A minibinder against gamma-glutamylcyclotransferase

Our starting design is a 66-residue minibinder that lays two helices across a loop-rich patch of gamma-glutamylcyclotransferase from Leptotrombidium deliense. Every structure and binding effect described here is a computational prediction, not a measurement.

The target: MYDQKEEQREKQEHFVEYLAYGSNLLSERIKIGNPSAKEPRLGILKGFRLAFQGYSSRWNGGTANIVPEDNSVVLGVVWKIKAEDIAHLDAQEFGYRPITVNVRVDDKIVQCRTYVQIVSGESTKPSLAYKTIMLKGAIEHNMEVDYIESLRQISDNGVNKCALQSLTPIIST

The starting binder: SKKEILMEEMQDVLDFMKMLKKLEKKLKSNKSGDSEDLKEQIKELKEQIKVRLKRLKKILKELKKQ

Predicted starting complex, target first:
């Protein structure tokens, strides 16, 4: 007789490694739509630079993108996401498409799902709210001081509000 | 609330309809070169808008049951 409980347990424990480099750096942000997100680890993505492009009325500004660029790096947070929740994550990343990248996590290379904007090109300023969420996420995960300072130096448009009401206390401080 | 989700996701659709309009103007003025990249970007945005609109219709139906 087959043990169907064992088979179902194996399926329920399947996770995808997701590299976040924008607003999903912050635990309080990612868990709004992805409560299964867990076990965050620092990741280093080589060969890309962080950019702000497009426009989101939800965020009142440009949002993060990664663009190929030799000798550049992007720091991010690698989250484990239940495989059954990936369709929901894809839907949250409206205007982005998934790609697979190799991310250095501690001493290992981890294949991660991440997202790049479908349309890339024209630079746009992020809102102050969006930048604040990224900064708080970077600080939460103890990113290098030089990287945090580089985020702080990014020019923003001064708008300190977003459509996500639960983030208002965080943004206001 | 489902009403707040509906409004926020509809705004996302409007943002990308504006982006789509800009891409279509850019394609029209791009007489040669890399118009294939623009066509693929337009195709991908249209598909995402289509999928999002189906989701919004479902949310609206659920709100009508309440």

On the binder's first helix, Gln11 and Asp15 hydrogen-bond to target Ser57, Asp12 pairs with target Arg58, and Val13 and Phe16 rest against target Phe94. The second helix covers target Ile118, and its Gln48 hydrogen-bonds to the target backbone at Gly95 and Tyr96. All mutations are in the binder, and each variant is built on and compared with the current lead, the best design so far.

Binder Asp12 forms a salt bridge with target Arg58 and also touches target Phe94. Would D12Q likely compromise the binder's hold? Yes, severely, by the prediction, so the starting design stays. The variant has no reliable placement on the target. Glutamine lacks aspartate's charge, which suggests that this version of the binder depends on that charge to engage Arg58.

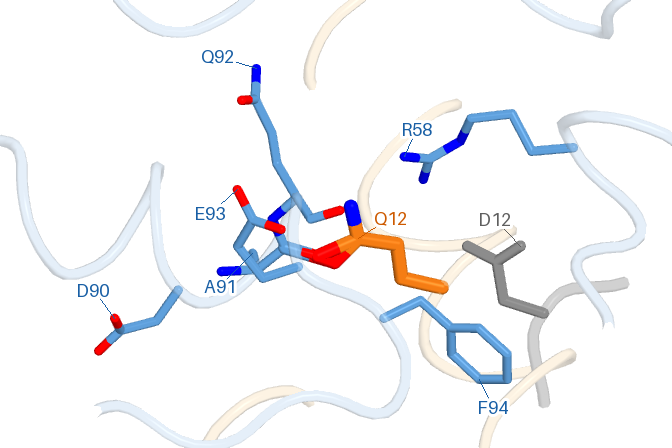
D12Q beside target Arg58 and Ala91 to Phe94, with the old side chain gray, the new one orange and target residues blue. Throughout, dashed lines are the polar contacts of just the one model drawn; the discussion ignores those that don't recur across predictions.

On the second helix, Gln41 lies against target Ile118 and Val119, Ile49 grazes target Phe94, and Arg52 touches that ring while hydrogen-bonding to the backbone of target Ala91. What is the expected affinity change for Q41L+I49M+R52Y? A decrease, and the variant is dropped. Removing Arg52 might ease repulsion from nearby target Arg58, but the modelled complex is too uncertain to show this or to single out a harmful mutation.

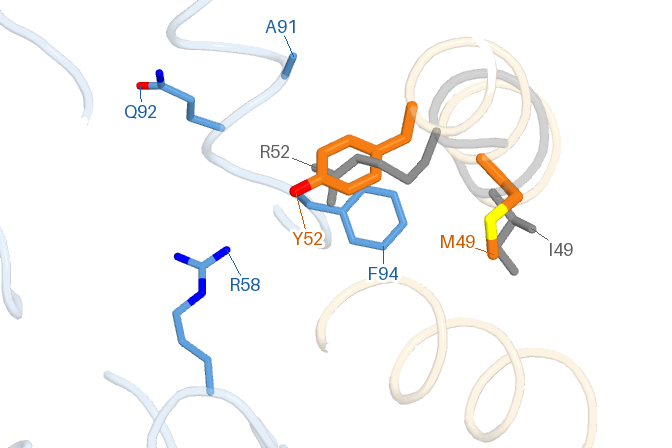
R52Y and I49M with target Arg58, Ala91, Gln92 and Phe94.

Binder Glu8 rests on target Ala163, while binder Glu44 pairs with target Arg97 and touches target Ile118. Would you expect E8D+E44L to help the binder engage? Yes, it is predicted to help, and it becomes the current lead. Asp8 only brushes Arg58 and Ala163 of the target, and Leu44 gives up the salt bridge but stays against Ile118. Leucine may suit that nonpolar neighbor better than glutamate, though either mutation could supply the gain.

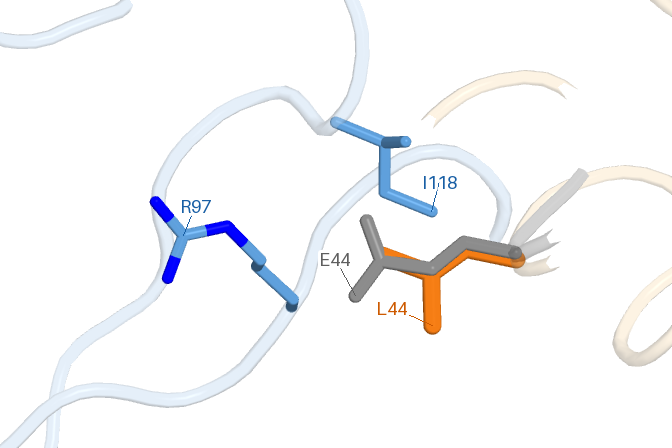
E44L with target Arg97 and Ile118.

Binder Asp15 hydrogen-bonds to both the side chain and backbone of target Ser57, and binder Gln41 and Leu45 both contact target Ile118. Is D15T+Q41L+L45I expected to enhance affinity or reduce it? It is expected to reduce it sharply, so we leave it behind. No trustworthy binding arrangement emerges. Threonine may be unable to reproduce aspartate's hydrogen bonds, but its effect cannot be separated from the other two.

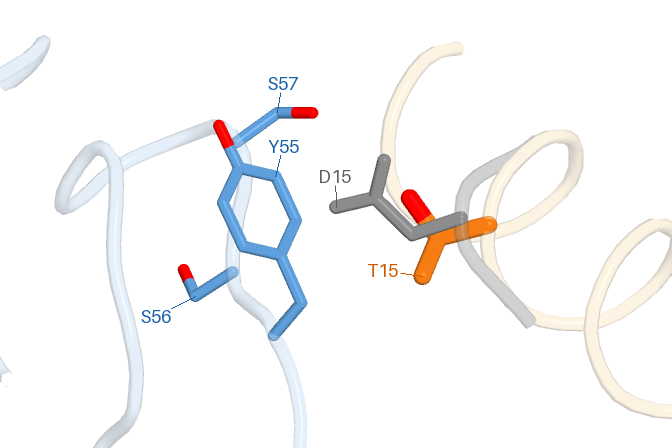
D15T, laid onto the earlier design's pose, with target Tyr55, Ser56 and Ser57.

Now take binder Leu45 alone, still against target Ile118. What is your call on L45M: keep, cut, or indifferent? Keep; predicted binding improves, and this is the new lead. Met45 contacts target Val119, while binder Phe16 picks up Ile118. The longer, more flexible methionine probably fits this nonpolar patch more comfortably.

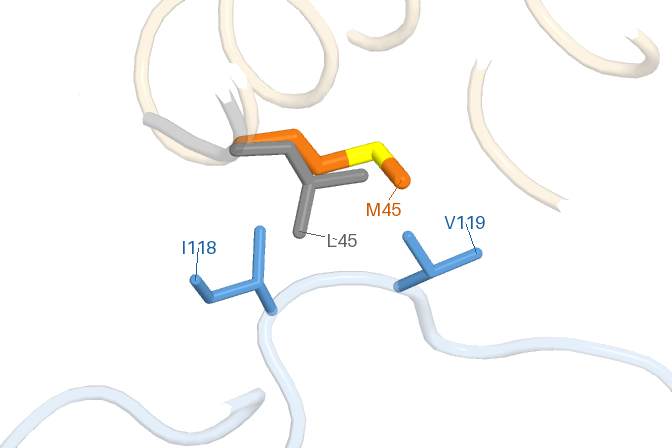
L45M with target Ile118 and Val119.

Back on the first helix, Gln11 hydrogen-bonds to target Ser57, Asp12 pairs with target Arg58, and Phe16 spans target Phe94, Gly95 and Ile118. Would Q11L+D12Q+F16V loosen the hold? Yes, it is predicted to, and the lead is unchanged. Leu11 touches Ser57 without a hydrogen bond, Gln12 hydrogen-bonds to Arg58 while binder Asp8 takes over the salt bridge, and Val16 reaches only Phe94. The altered polar contacts may be the cost, but three changes together leave that open.

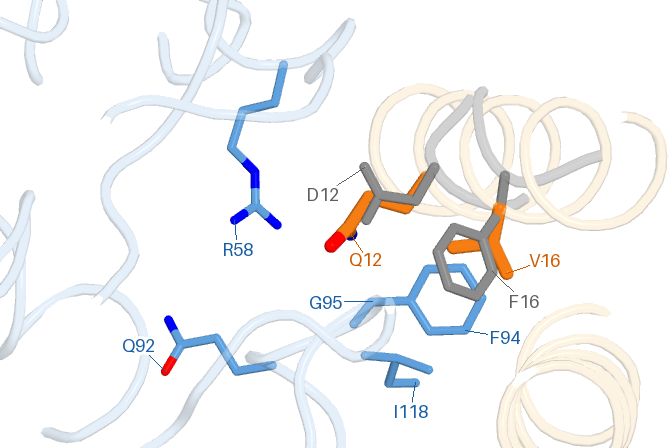
D12Q and F16V with target Arg58, Phe94, Gly95 and Ile118.

Binder Asp8 and Val13 now only skim the target, whereas binder Arg52 holds the backbone of target Ala91 and touches target Phe94. What affinity change should we expect from D8N+V13I+R52L? A predicted decrease, so none of these is carried forward. Asn8 and Ile13 remain marginal, Leu52 keeps Phe94 but loses the hydrogen bond, and binder Met45 slips off target Val119. Either loss could contribute.

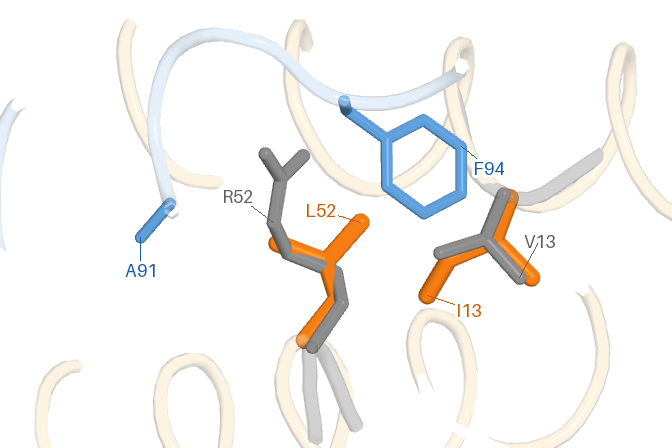
R52L and V13I with target Ala91 and Phe94.

Consider binder Phe16 by itself, lying across target Phe94, Gly95 and Ile118. Should F16V help the binder engage? Yes, modelled engagement improves, and it becomes the current lead. Val16 touches only Phe94, and binder Met45 gains contact with Ile118 as binder Gln48 loses it. A smaller side chain may let the helices settle better. This also points to Q11L, D12Q or the combination as the trouble in the earlier triple containing F16V.

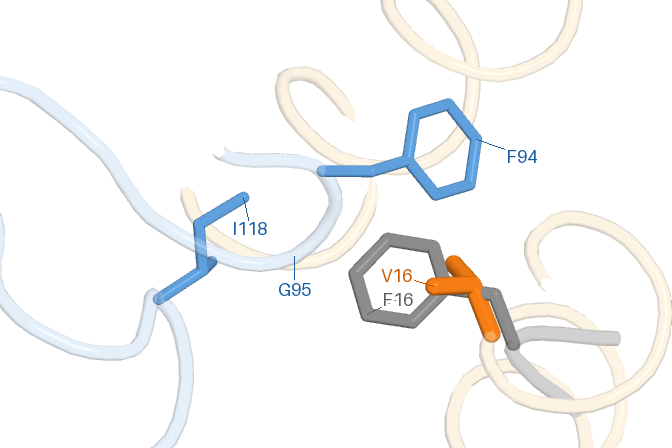
F16V with target Phe94, Gly95 and Ile118.

Binder Leu23 sits on target Val119, and Asn30, in the binder's loop, has no lasting target contact. Binder Arg52 still engages target Ala91 and Phe94, close to the positive target Arg58. Is L23V+N30A+R52K expected to raise affinity or lower it? It is expected to raise it, and all three mutations join the lead. Val23 keeps Val119, Ala30 stays clear, and Lys52 keeps Phe94 without the Ala91 hydrogen bond. The close approach of like charges disappears, and binder Glu9 gains a salt bridge with Arg58. Better charge balance is a plausible reason, though no mutation is isolated.

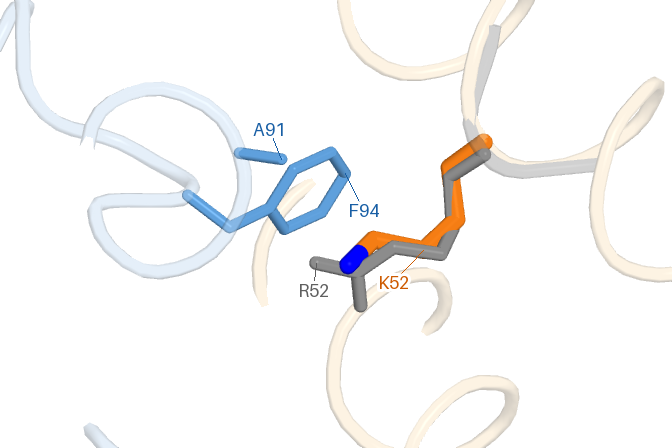
R52K with target Ala91 and Phe94.

In this lead, binder Asp12 pairs with target Arg58 and touches target Phe94, while binder Ser35 is off the interface. Keep, cut, or indifferent on D12Q+S35A? Indifferent; predicted binding is about level, and the lead stands. Gln12 retains Phe94, and binder Asp8 pairs with Arg58 as binder Glu9 lets go. That substitute partner may explain why a mutation so costly in the starting design is tolerated here.

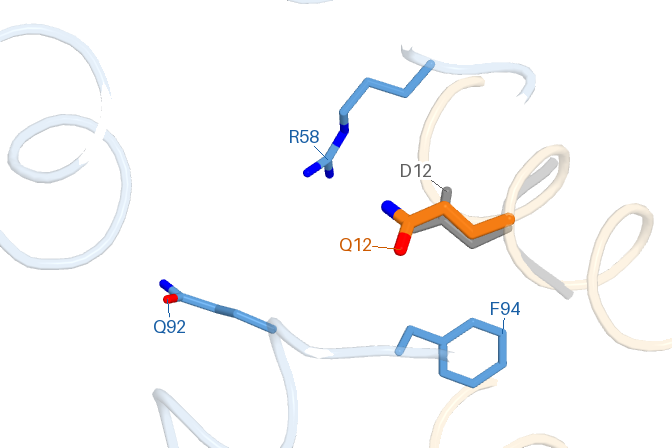
D12Q with target Arg58, Gln92 and Phe94.

Binder Val13 leans on the ring of target Phe94. Would V13S likely compromise the hold? Yes, the predicted loss is large, and valine stays. Ser13 scarcely reaches the ring, binder Asp12 no longer nestles against target Arg58, and binder Asp8 replaces Glu9 as a partner for that arginine. Serine is small, polar and a modest helix former, so it probably supports this nonpolar part of the interface poorly.

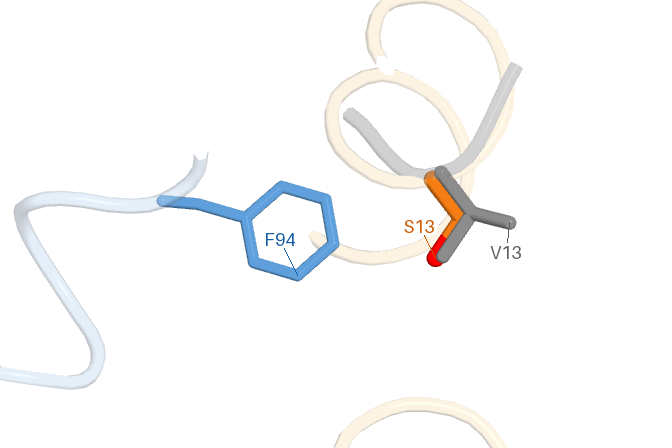
V13S with target Phe94.

Binder Met7 makes no consistent contact with the target. What is the expected affinity change for M7Y? None to speak of, so it is not adopted. Tyr7 also stays off the target. Binder Gln11 loses its hydrogen bond to target Ser57 and binder Val13 eases away from target Phe94, suggesting that losing that ring contact alone does not explain the serine result.

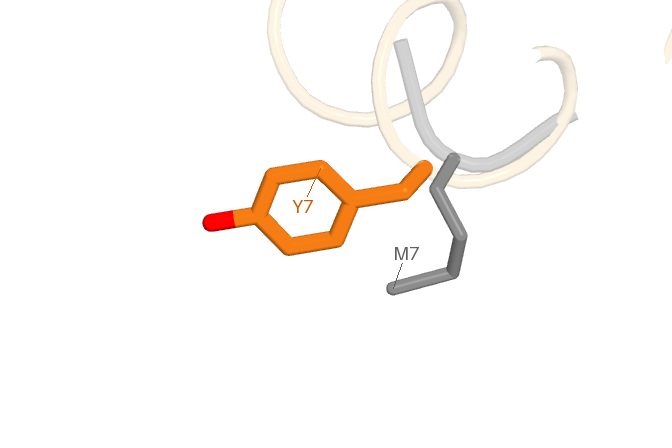
M7Y, with no target residue close enough to be drawn.

Binder Met17 and Leu53 lie outside the interface, while binder Asp12 meets target Arg58 and Phe94. Would you expect D12Q+M17Q+L53I to help engagement? No, computed engagement seems unaffected, and the lead remains. Gln17 and Ile53 stay out of contact, Gln12 keeps Phe94, and binder Asp8 again pairs with Arg58 in place of Glu9, apparently covering for the missing charge.

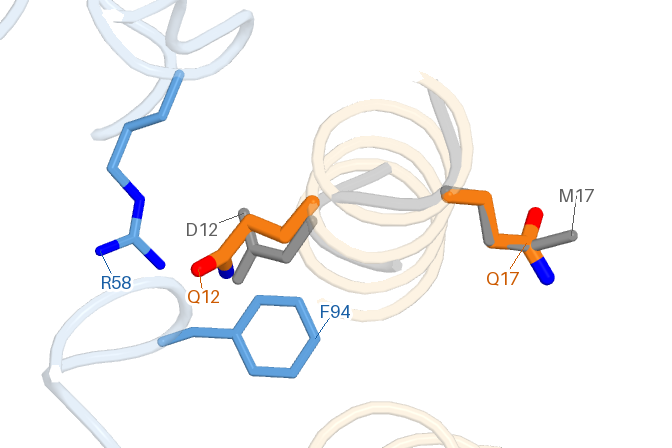
D12Q and M17Q with target Arg58 and Phe94.

Binder Asp15 lies along target Ser56 and Ser57, hydrogen-bonding to the latter, and binder Ile49 just reaches target Phe94. Is D15P+I49H expected to enhance affinity or reduce it? A steep reduction is expected, and the variant is discarded. It cannot be placed on the target with confidence. Proline cannot make aspartate's side-chain hydrogen bonds and tends to break helices, making it the likelier culprit, although histidine may contribute.

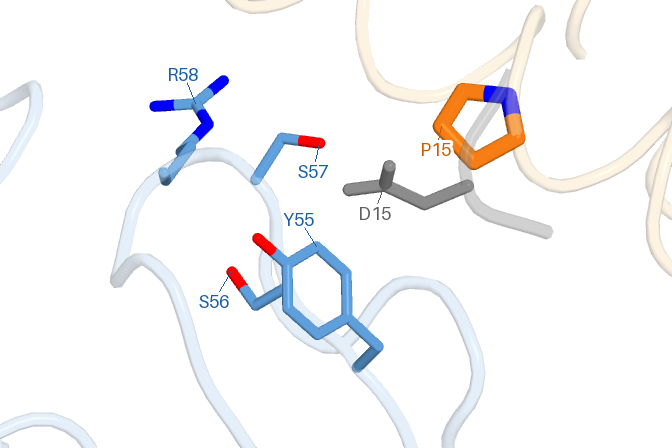
D15P, laid onto the earlier design's pose, with target Tyr55, Ser56, Ser57 and Arg58.

Binder Glu9 and Asp12 both form salt bridges with target Arg58. What is your call on E9S+D12Q: keep, cut, or indifferent? Indifferent; modelled binding is roughly flat, so we stay with the lead. Ser9 leaves the interface, Gln12 rests on target Phe94, and binder Asp8 pairs with Arg58. In this setting, one well-placed acid seems to be enough.

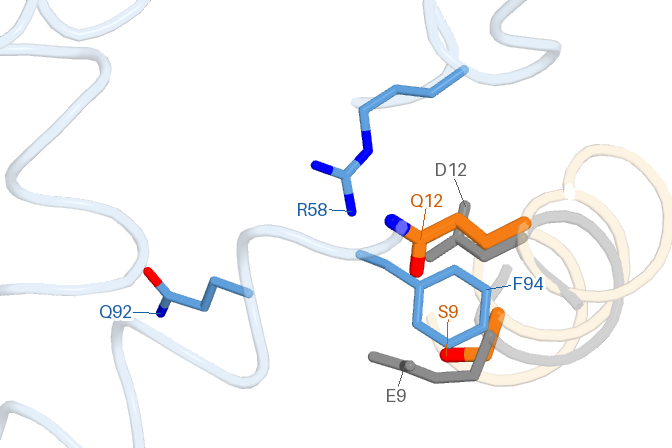
D12Q and E9S with target Arg58, Gln92 and Phe94.

Now change only binder Glu9, that partner of target Arg58. Would E9I weaken the hold? Yes, it is predicted to, and glutamate stays. Ile9 makes no steady contact, and although binder Lys52 gains a hydrogen bond to the backbone of target Ala91, the first helix loosens. Its Gln11 loses the hydrogen bond to target Ser57, and its Asp12 and Val13 lose packing against target Arg58 and Phe94, respectively. Since serine is tolerated here alongside D12Q, this wider shift, with no new bridge from binder Asp8, seems a better explanation than lost charge alone.

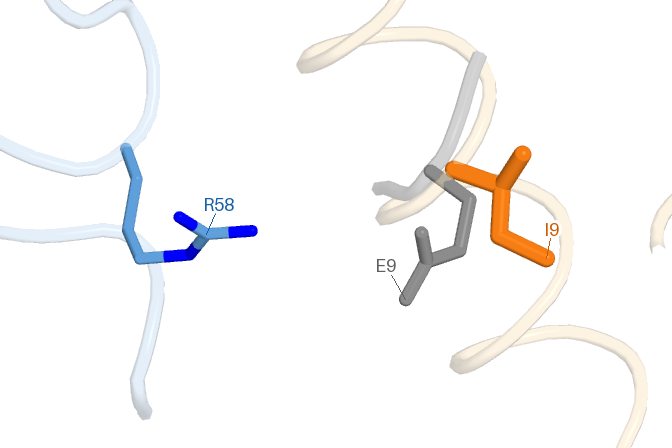
E9I with target Arg58.

Binder Asp12, Gln48 and Lys52 all touch target Phe94, with Asp12 also bridging to target Arg58 and Gln48 hydrogen-bonding to the backbone of target Gly95 and Tyr96. What affinity change is expected for D12S+Q48M+K52L? A large predicted decrease, and the lead is retained. There is no dependable complex to inspect. Methionine cannot replace glutamine's hydrogen bonds, a plausible cause, but the other mutations may share the blame.

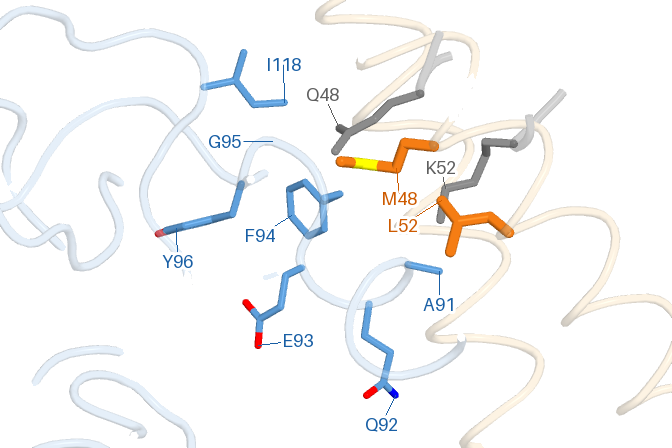
Q48M and K52L with target Ala91, Phe94, Gly95, Tyr96 and Ile118.

The best design overall carries E8D+F16V+L23V+N30A+E44L+L45M+R52K. It is predicted to bind far better than the starting design, and its interface is modelled with confidence.

Its sequence: SKKEILMDEMQDVLDVMKMLKKVEKKLKSAKSGDSEDLKEQIKLMKEQIKVKLKRLKKILKELKKQ

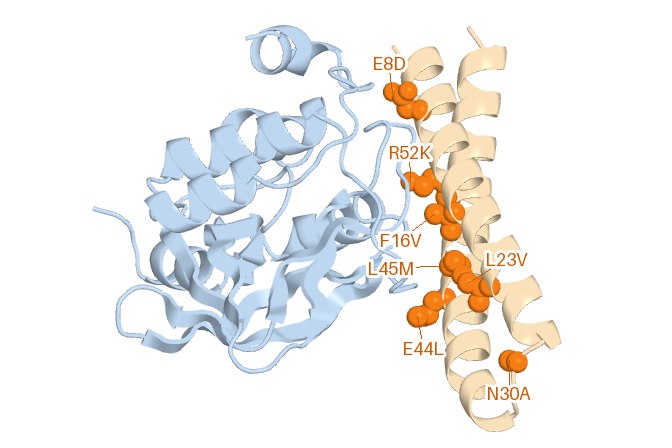
The whole final complex, with the target pale blue, the binder pale orange and side chains that differ from the start as orange spheres.

So what does this target want from a binder? Around target Phe94, the predictions favor compact nonpolar side chains, with valine at binder positions 13 and 16. Over target Ile118 and Val119, they favor a largely nonpolar cover of binder Met19, Val23, Leu44 and Met45, with Gln41 alongside. Of the changes adopted, only Val16 and Met45 are shown to help individually.

At the polar edge, the predictions favor an acid within reach of target Arg58, from binder position 8, 9 or 12. Lysine at binder position 52 touches Phe94 without crowding that arginine, while variants with leucine or tyrosine there fare worse, always in combination with other changes. Binder Asp15 and Gln11 hydrogen-bond to target Ser57, and binder Gln48 to the target backbone at Gly95 and Tyr96. The predictions favor keeping all three, though that evidence also comes from combined mutations. They argue against serine at binder position 13, isoleucine at 9, a bulky ring at 16 and probably proline at 15, and against removing the charge at 12 unless another acid can take its place.